# Shaping a minibinder for Rhizobium etli phosphoglycerate mutase

How can a small protein cover a greasy patch while also accommodating the charges around it? That is the problem posed by this largely helical site on the 2,3-bisphosphoglycerate-dependent phosphoglycerate mutase of Rhizobium etli, where acidic and basic side chains border a nonpolar surface.

Target sequence: MSGTLVLVRHGQSDWNLKNLFTGWKDPDLTELGIQEANAGGAALAEYGIKFDVAYTSALVRAQHTLKLILDKVGQPDLQTIRDQALNERDYGDLSGLNKDDARAKWGEEQVHVWRRSYDVPPPGGESLRDTGARVWPYYLTEILPRVLHGEKVLVAAHGNSLRSLVMVLDKLTKEGVLALNLATGVPMVYKLHADSTVASKEVLGDMSGAH

The starting binder, three helices in 80 residues: MSEEEVREAIRKEVRKFIERMEEKYKGEKIFGLTLLQFAELIKKVIEQYLKIGIDEIAIEILKELLEELEKVIEKERKKR

Structure prediction before any mutation:
């Protein structure tokens, strides 16, 4: 086996708790989000992995989750690389609205389309495909080569940015990725073959409760 | 965005990453590889993903990335 890739969705943020579309807005973790990140870090520590490098987005909730995980695995000074390519899906005009506000503004059918379609973006924002269009080049050029070189790499990012990666790794259809639940703070451990395909996947926790 | 605008956005993101990579390494090796060898490795990885039957929309994104990597490979080969 070549190397190890660990993906983790950030812990609950203030805007997740308030049921608001967040995107590129920058709220931090709730107390529960901190507990979720600490639990993910504890699970990784028990798993017995030590990382060579970590990646995260430009958004504070992912960076904070990463810091908490690294503290738990005993690597608080590990090299961390931040990049906007790993940011959450940009929700454009939906940002800051709850589901009821969005439905009042555009109607239930339109909001359903934006939430459940792979390739239909909200106004001023990204579809899941658009998010993948920036995440995949970054992954393939910056992250994957380290894994193929035998490094153990941690990525703390977001629900939709990670869905774009998992879609390829798990060979999901667009319907499968839309149905995918990624729980906050629960690590997914991938071991890759030298050809970049998945040799194994282990989920260190329960994925129920994802949104 | 129209389909063409999405494809152009993908091309722009790929070019940004390639330019950043070229600037960052400035002829230094990446994991013991030249830029040419690195681009060829990533091309091979993309070709493997295209073989294993991923979703049609993901194929399109990967094909655009592959096209831009081919340009890098051609450019690097001409430097010799």
């Amino acid at each position: 086996m070549s190397g190890t890739l660990v993906l983790v969705r950030h812990g609950q943020s203030d805007w997740n708790l308030k049921n608001l579309f967040t995107g590129w807005k920058d709220p931090d973790l709730t107390e529960l989000g901190i507990q979720e990140a600490n639990a993910g870090g504890a699970a990784l520590a028990e798993y017995g992995i030590k990382f060579d490098v970590a990646y995260t987005s430009a958004l504070v909730r992912a960076q904070h989750t990463l810091k908490l995980i690294l503290d738990k695995v005993g690597q608080p000074d590990l090299q961390t690389i931040r990049d906007q390519a790993l940011n959450e899906r940009d929700y454009g005009d939906l940002s800051g609205l709850n589901k009821d506000d969005a439905r009042a503004k555009w109607g239930e059918e339109q909001v359903h389309v934006w939430r459940r379609s792979y390739d239909v973006p909200p106004p001023g924002g990204e579809s899941l495909r658009d998010t993948g269009a920036r995440v995949w080049p970054y992954y393939l050029t910056e992250i994957l080569p380290r894994v193929l070189h035998g490094e153990k790499v941690l990525v703390a990012a977001h629900g939709n940015s990670l869905r774009s990666l998992v879609m390829v790794l798990d060979k999901l259809t667009k319907e499968g990725v839309l149905a995918l639940n990624l729980a906050t703070g629960v690590p997914m451990v991938y071991k890759l073959h030298a050809d970049s395909t998945v040799a194994s996947k282990e989920v260190l926790g329960d994925m129920s409760g994802a949104h | 965005m129209s389909e063409e605008e999405v494809r152009e956005a993908i091309r722009k993101e790929v070019r940004k990453f390639i330019e950043r990579m070229e600037e960052k390494y400035k002829g230094e090796k990446i994991f013991g590889l030249t830029l040419l060898q690195f681009a060829e490795l990533i091309k091979k990885v993309i070709e493997q993903y295209l073989k294993i039957g991923i979703d049609e929309i993901a194929i399109e994104i990967l094909k655009e990335l592959l096209e831009e990597l081919e340009k890098v490979i051609e450019k690097e080969r001409k430097k010799r």

All structures and effects on binding here come from evaluating computer-built complexes, not from measurement. Each mutant is made from the template, meaning the best design so far.

## Gln48Phe

Gln48, in binder helix 2, rests against the target's Asp195. What happens with an aromatic ring in its place?

Result: The change is predicted to be harmless, and the template stays. Phe48 lies against the target's Thr197 instead, apparently an even exchange.

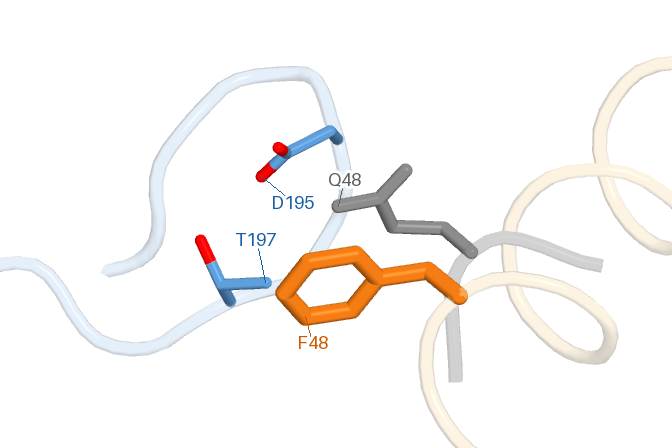
Gln48Phe, with the old side chain gray, the new one orange, and target residues Asp195 and Thr197 blue. Each close-up shows one of several predicted models, with close polar atoms joined by dashes; the text follows the consensus of the predictions, so the two can differ.

## Ile61Val

In binder helix 3, Ile61 meets the target's Ala133. Does one carbon fewer matter?

Result: Predicted affinity is about the same, and the change is not kept. Valine still reaches Ala133, so the extra carbon seems dispensable.

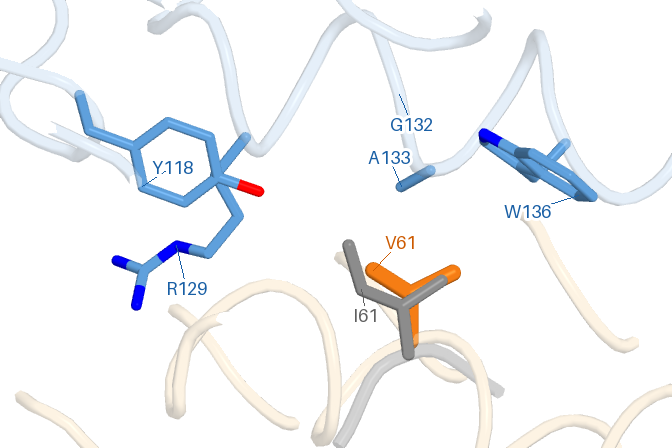
Ile61Val amid target residues Tyr118, Arg129, Gly132, Ala133 and Trp136.

## Glu13Gln

Glu13, in binder helix 1, lies against the target's Arg134. What if its acid becomes a neutral amide?

Result: This mutant is predicted to bind more weakly and is dropped. No reliable bound arrangement emerges, so contacts cannot explain the loss.

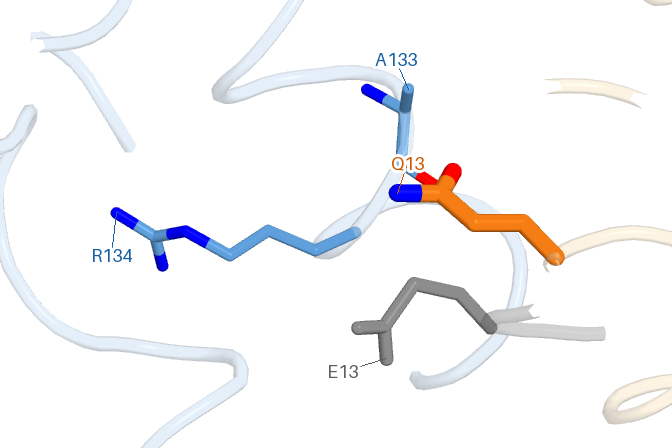
Glu13Gln with the target's Ala133 and Arg134.

## Phe31Ala

From a binder loop, Phe31 touches the target's Pro145, Arg146 and His149. What follows from trimming it to a methyl group?

Result: The change is expected to reduce affinity, so Phe31 stays. The mutant's placement is uncertain, but alanine probably cannot cover the surface that the ring does.

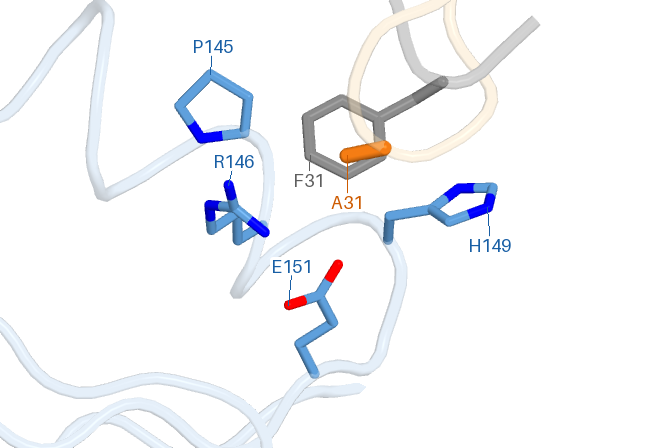
Phe31Ala with the target's Pro145, Arg146, His149 and Glu151.

## Ile46Gly + Ile61Lys + Glu68Asn

The binder's Ile46 (helix 2) touches the target's Leu140, and Ile61 its Ala133, while Glu68 (helix 3) has no steady partner. How does replacing all three play out?

Result: The combination is predicted to be harmful and is discarded. Its bound geometry is unreliable. Glycine may loosen the helix and lysine may put charge on a nonpolar surface, but no single change can be blamed.

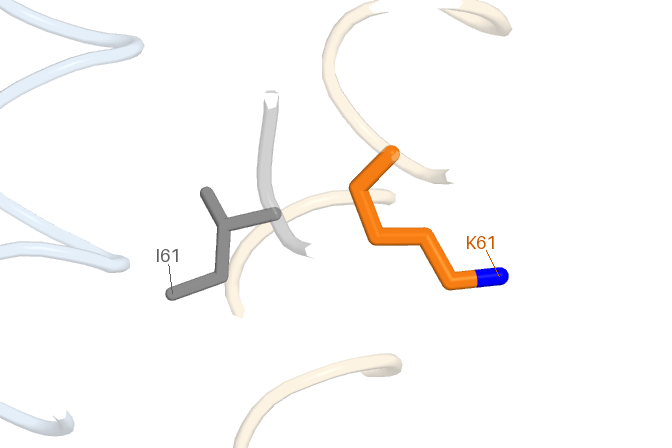
Ile61Lys, with the old binder laid onto the new pose and no target residue near enough to draw.

## Val6Ile

Val6, in binder helix 1, only grazes the target's Arg129. What does a longer side chain do?

Result: Expected affinity hardly moves, and the template stands. Ile6 now leans on Arg129, but the binder's Ile10 leaves the target's Ala133, so gains and losses may cancel.

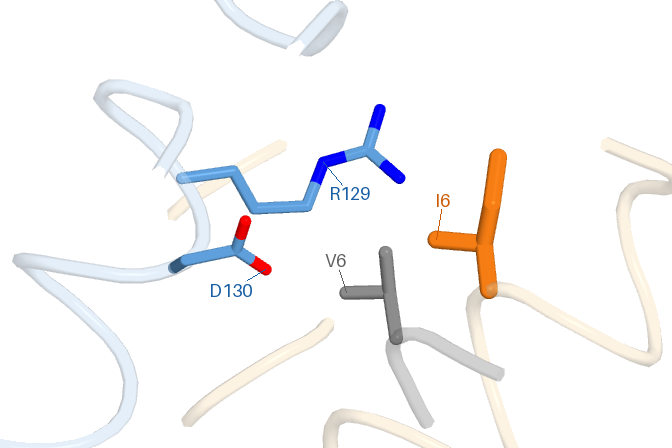
Val6Ile with the target's Arg129 and Asp130.

## Glu3Gln

Glu3, early in binder helix 1, forms a salt bridge with the target's Arg129. How much does its charge count?

Result: Removing it is predicted to be harmless, though the change is not adopted. Gln3 has no lasting target contact. The bridge may be worth little, as is common for ion pairs exposed to water.

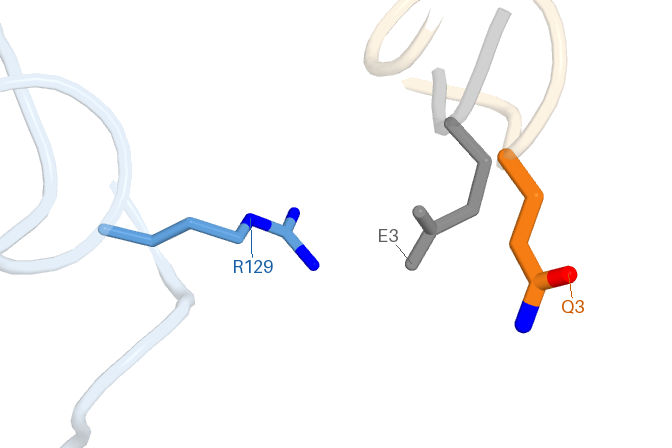
Glu3Gln with the target's Arg129.

## Gln48Glu

Return to the binder's Gln48, against the target's Asp195. What if it keeps its shape but becomes an acid?

Result: Weaker binding is predicted, and Gln48 remains. There is no dependable structure, but repulsion from Asp195 would explain why glutamate fares poorly where neutral glutamine and phenylalanine both serve.

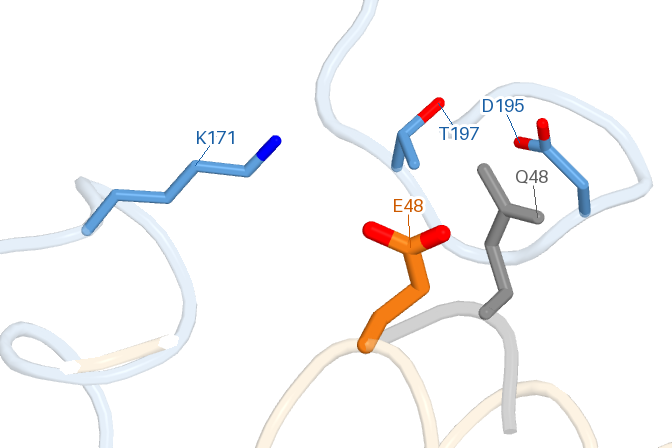
Gln48Glu with the target's Lys171, Asp195 and Thr197.

## Ala9Arg

Ala9, in binder helix 1, makes no consistent contact with the target. What comes of a long, positive side chain here?

Result: This mutant is predicted to bind far more tightly and becomes the template. Arg9 forms a salt bridge with the target's Asp130. The likely gain is a new charge pair across a gap that alanine cannot span.

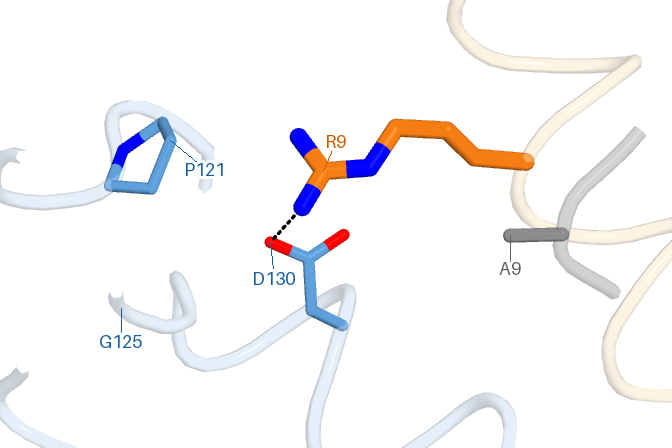
Ala9Arg with the target's Pro121, Gly125 and Asp130.

## Arg9Glu + Glu13Ala + Ile52Arg

The binder's Arg9, Glu13 and Ile52 (helix 2) now meet the target's Asp130, Ala133 and Lys171, respectively. What happens when all three change charge?

Result: The set is expected to reduce affinity sharply and is rejected. Glu9 loses the bridge, and Ala13 merely brushes Ala133. Arg52 pairs with the target's Asp195 and touches Thr197, but sits near the positive Lys171. The lost bridge is a plausible cause, although the three effects are not separated.

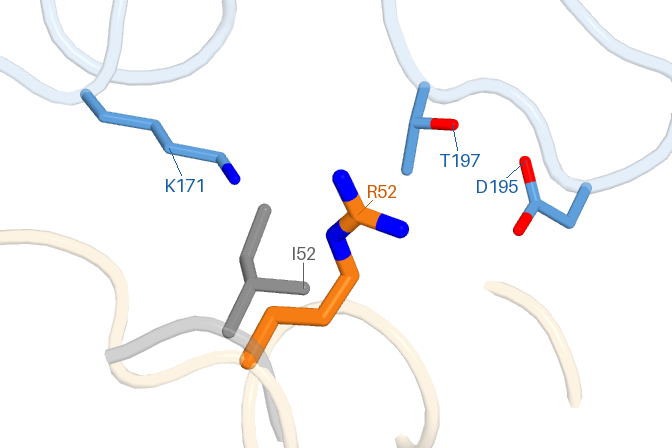
Ile52Arg with the target's Lys171, Asp195 and Thr197.

## Glu13Lys

The template's Glu13 rests on the target's Ala133. What does reversing its charge do?

Result: The change is predicted to be helpful and joins Arg9 in the template. Lys13 bridges to the target's Glu126 and lies along Asp130 and Ala133, while Arg9 adds a hydrogen bond to the target's Gly125 backbone. The new ion pair, unavailable to glutamine, probably outweighs having the target's positive Arg134 nearby.

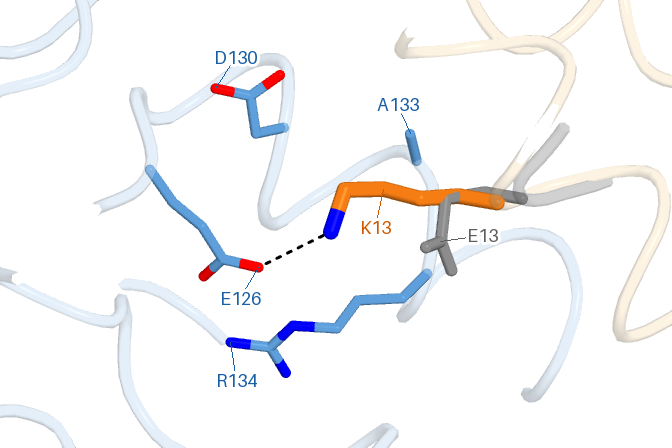
Glu13Lys with the target's Glu126, Asp130, Ala133 and Arg134.

## Leu35Pro

Leu35, in binder helix 2, has no regular partner on the target. How does the design respond to proline?

Result: Predicted binding is essentially unchanged, and leucine stays. Pro35 also makes no steady contact. Proline often disrupts helices, but may be tolerated here because it falls near the start of one.

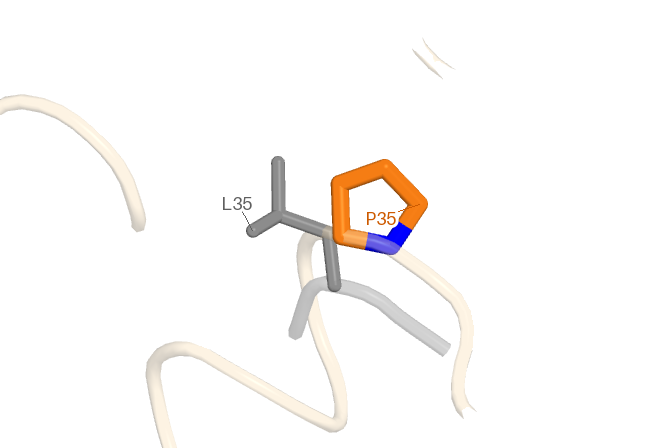
Leu35Pro, with no target residue close enough to show.

## Phe17Gln + Ile61Val + Leu62Phe

Phe17, in binder helix 1, covers the target's Ala85, Arg134, Pro137 and Tyr138. In helix 3, Ile61 now touches the target's Arg129, Gly132 and Ala133, and Leu62 its Trp136. What is the net effect of exchanging all three?

Result: Together they are expected to enhance affinity, and all enter the template. Gln17 retains Pro137 and Tyr138 and hydrogen-bonds to the target's Thr141 and Glu142. Val61 meets the target's Ala133, Trp136 and Pro137, while Phe62 spans its Trp136, Leu140 and Val168. Both polar bonding and broader nonpolar contact may contribute, though this mutant alone cannot divide the credit.

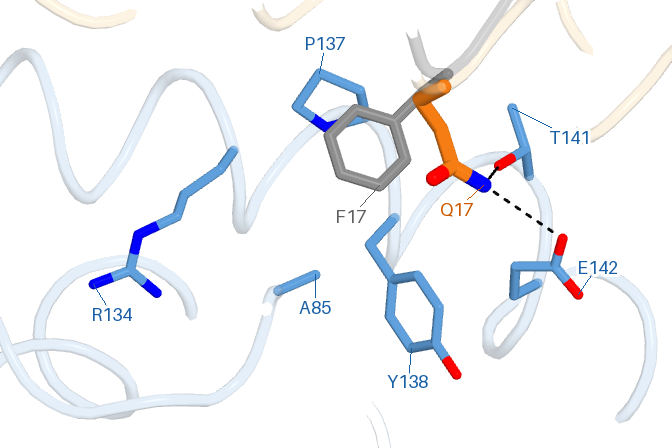
Phe17Gln with the target's Ala85, Arg134, Pro137, Tyr138, Thr141 and Glu142.

## Arg9Glu + Gln17Phe + Ile42Val

The binder's Arg9 engages the target's Gly125 and Asp130; Gln17 its Pro137, Tyr138, Thr141 and Glu142; and Ile42 (helix 2) its Leu140. What do an acid, a ring and a shorter branch do in their places?

Result: The mutant is predicted to bind more weakly, so the template holds. Glu9 faces the like charge of Asp130, Phe17 recovers its earlier contacts without glutamine's hydrogen bonds, and Val42 scarcely reaches Leu140. Any of these could be costly.

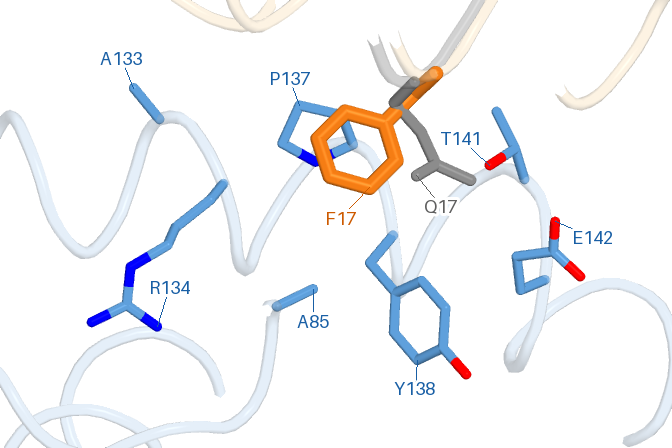
Gln17Phe within the triple mutant, with target residues including Pro137, Tyr138, Thr141 and Glu142.

## Gln17Phe

The binder's Gln17 sits on the target's Pro137 and Tyr138 and bonds to Thr141 and Glu142. What if it alone reverts?

Result: Reversion is predicted to be harmful, and Gln17 is retained. The ring touches the target's Ala85, Arg134, Pro137 and Tyr138 but cannot make the amide's hydrogen bonds. This isolates a contribution from Gln17, probably through those bonds.

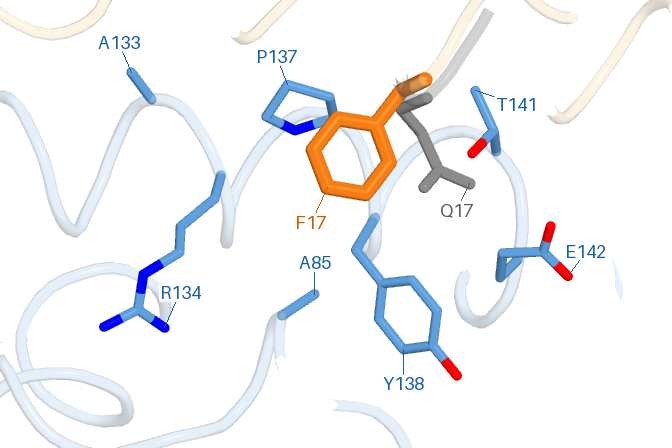
Gln17Phe alone, with target residues including Ala85, Arg134, Pro137 and Tyr138.

## Phe38Trp

Phe38, in binder helix 2, lies on the target's Thr141 and Pro145. How does a larger ring fare?

Result: Tryptophan is expected to reduce affinity and is not kept. It touches the same two residues, so local contacts offer no explanation. Several helix 1 contacts disappear, suggesting that the bulk may shift the binder.

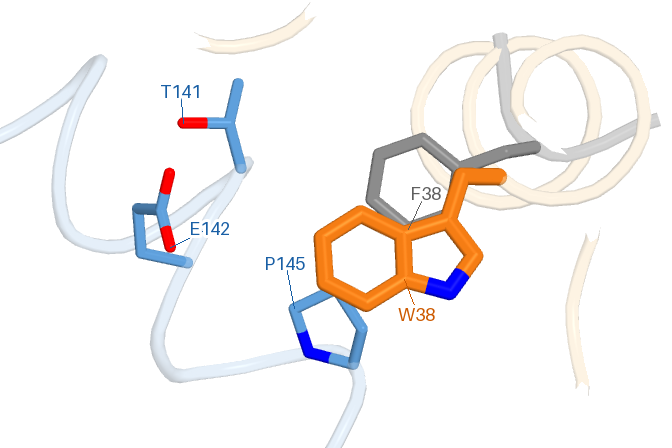
Phe38Trp with the target's Thr141, Glu142 and Pro145.

## Tyr49Phe

Tyr49, in binder helix 2, hydrogen-bonds to the target's Tyr139 and presses against its Leu140 and Val168. What is the hydroxyl worth?

Result: Its removal is predicted to be harmless, and the template is unchanged. Phe49 loses the hydrogen bond but keeps both nonpolar contacts, implying that the ring does most of the work.

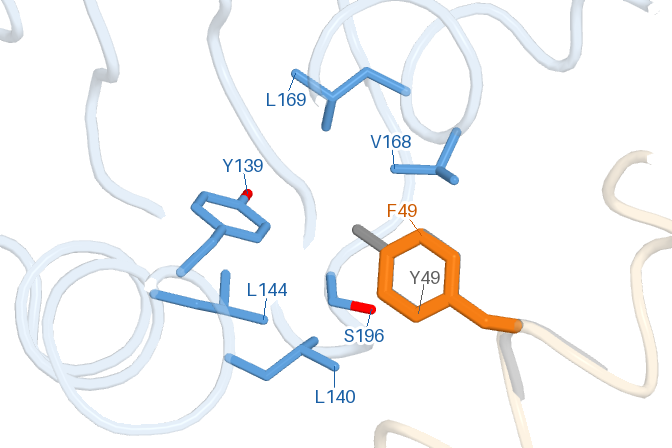
Tyr49Phe with target residues including Tyr139, Leu140 and Val168.

## Ala9Arg + Glu13Lys + Phe17Gln + Ile61Val + Leu62Phe

The best design overall carries these five changes and is predicted to bind far more tightly than the starting binder, with a confidently modelled interface.

Final sequence: MSEEEVRERIRKKVRKQIERMEEKYKGEKIFGLTLLQFAELIKKVIEQYLKIGIDEIAIEVFKELLEELEKVIEKERKKR

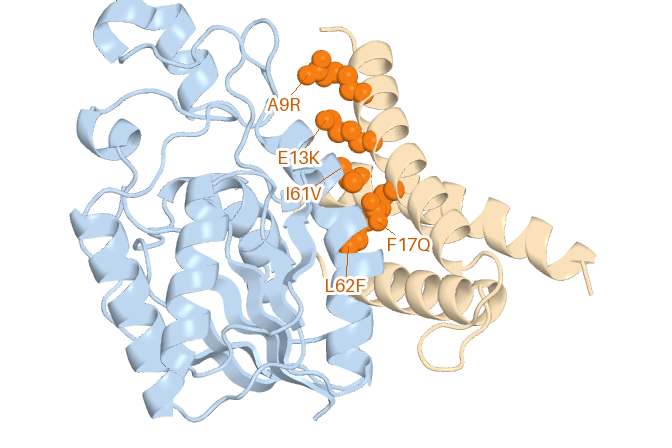
The final complex, with the target pale blue, the binder pale orange, and side chains that differ from the start as orange spheres.

What, then, does this target want? The predictions favor long, positive side chains at binder positions 9 and 13, reaching the target's Asp130 and Glu126, with Arg9 giving the largest gain. At position 17 they prefer glutamine, which can bond to the target's Thr141 and Glu142, over phenylalanine.

The modelled nonpolar center sets the binder's Ile42, Tyr49, Val61, Phe62 and Leu65 against the target's Ala133, Trp136, Pro137, Leu140 and Val168. Tyrosine or phenylalanine serves at 49, and isoleucine or valine at 61, while Phe62 is never tested alone. Alongside this center, phenylalanine is favored over alanine at 31 and over tryptophan at 38.

Binder positions 3, 6 and 35 tolerate the changes tried, and 48 accepts a neutral ring. The predictions argue against an acid at 48 and glutamine at 13. Less directly, from combined changes, they also discourage an acid at 9 and stripping the nonpolar side chains from 46 and 61.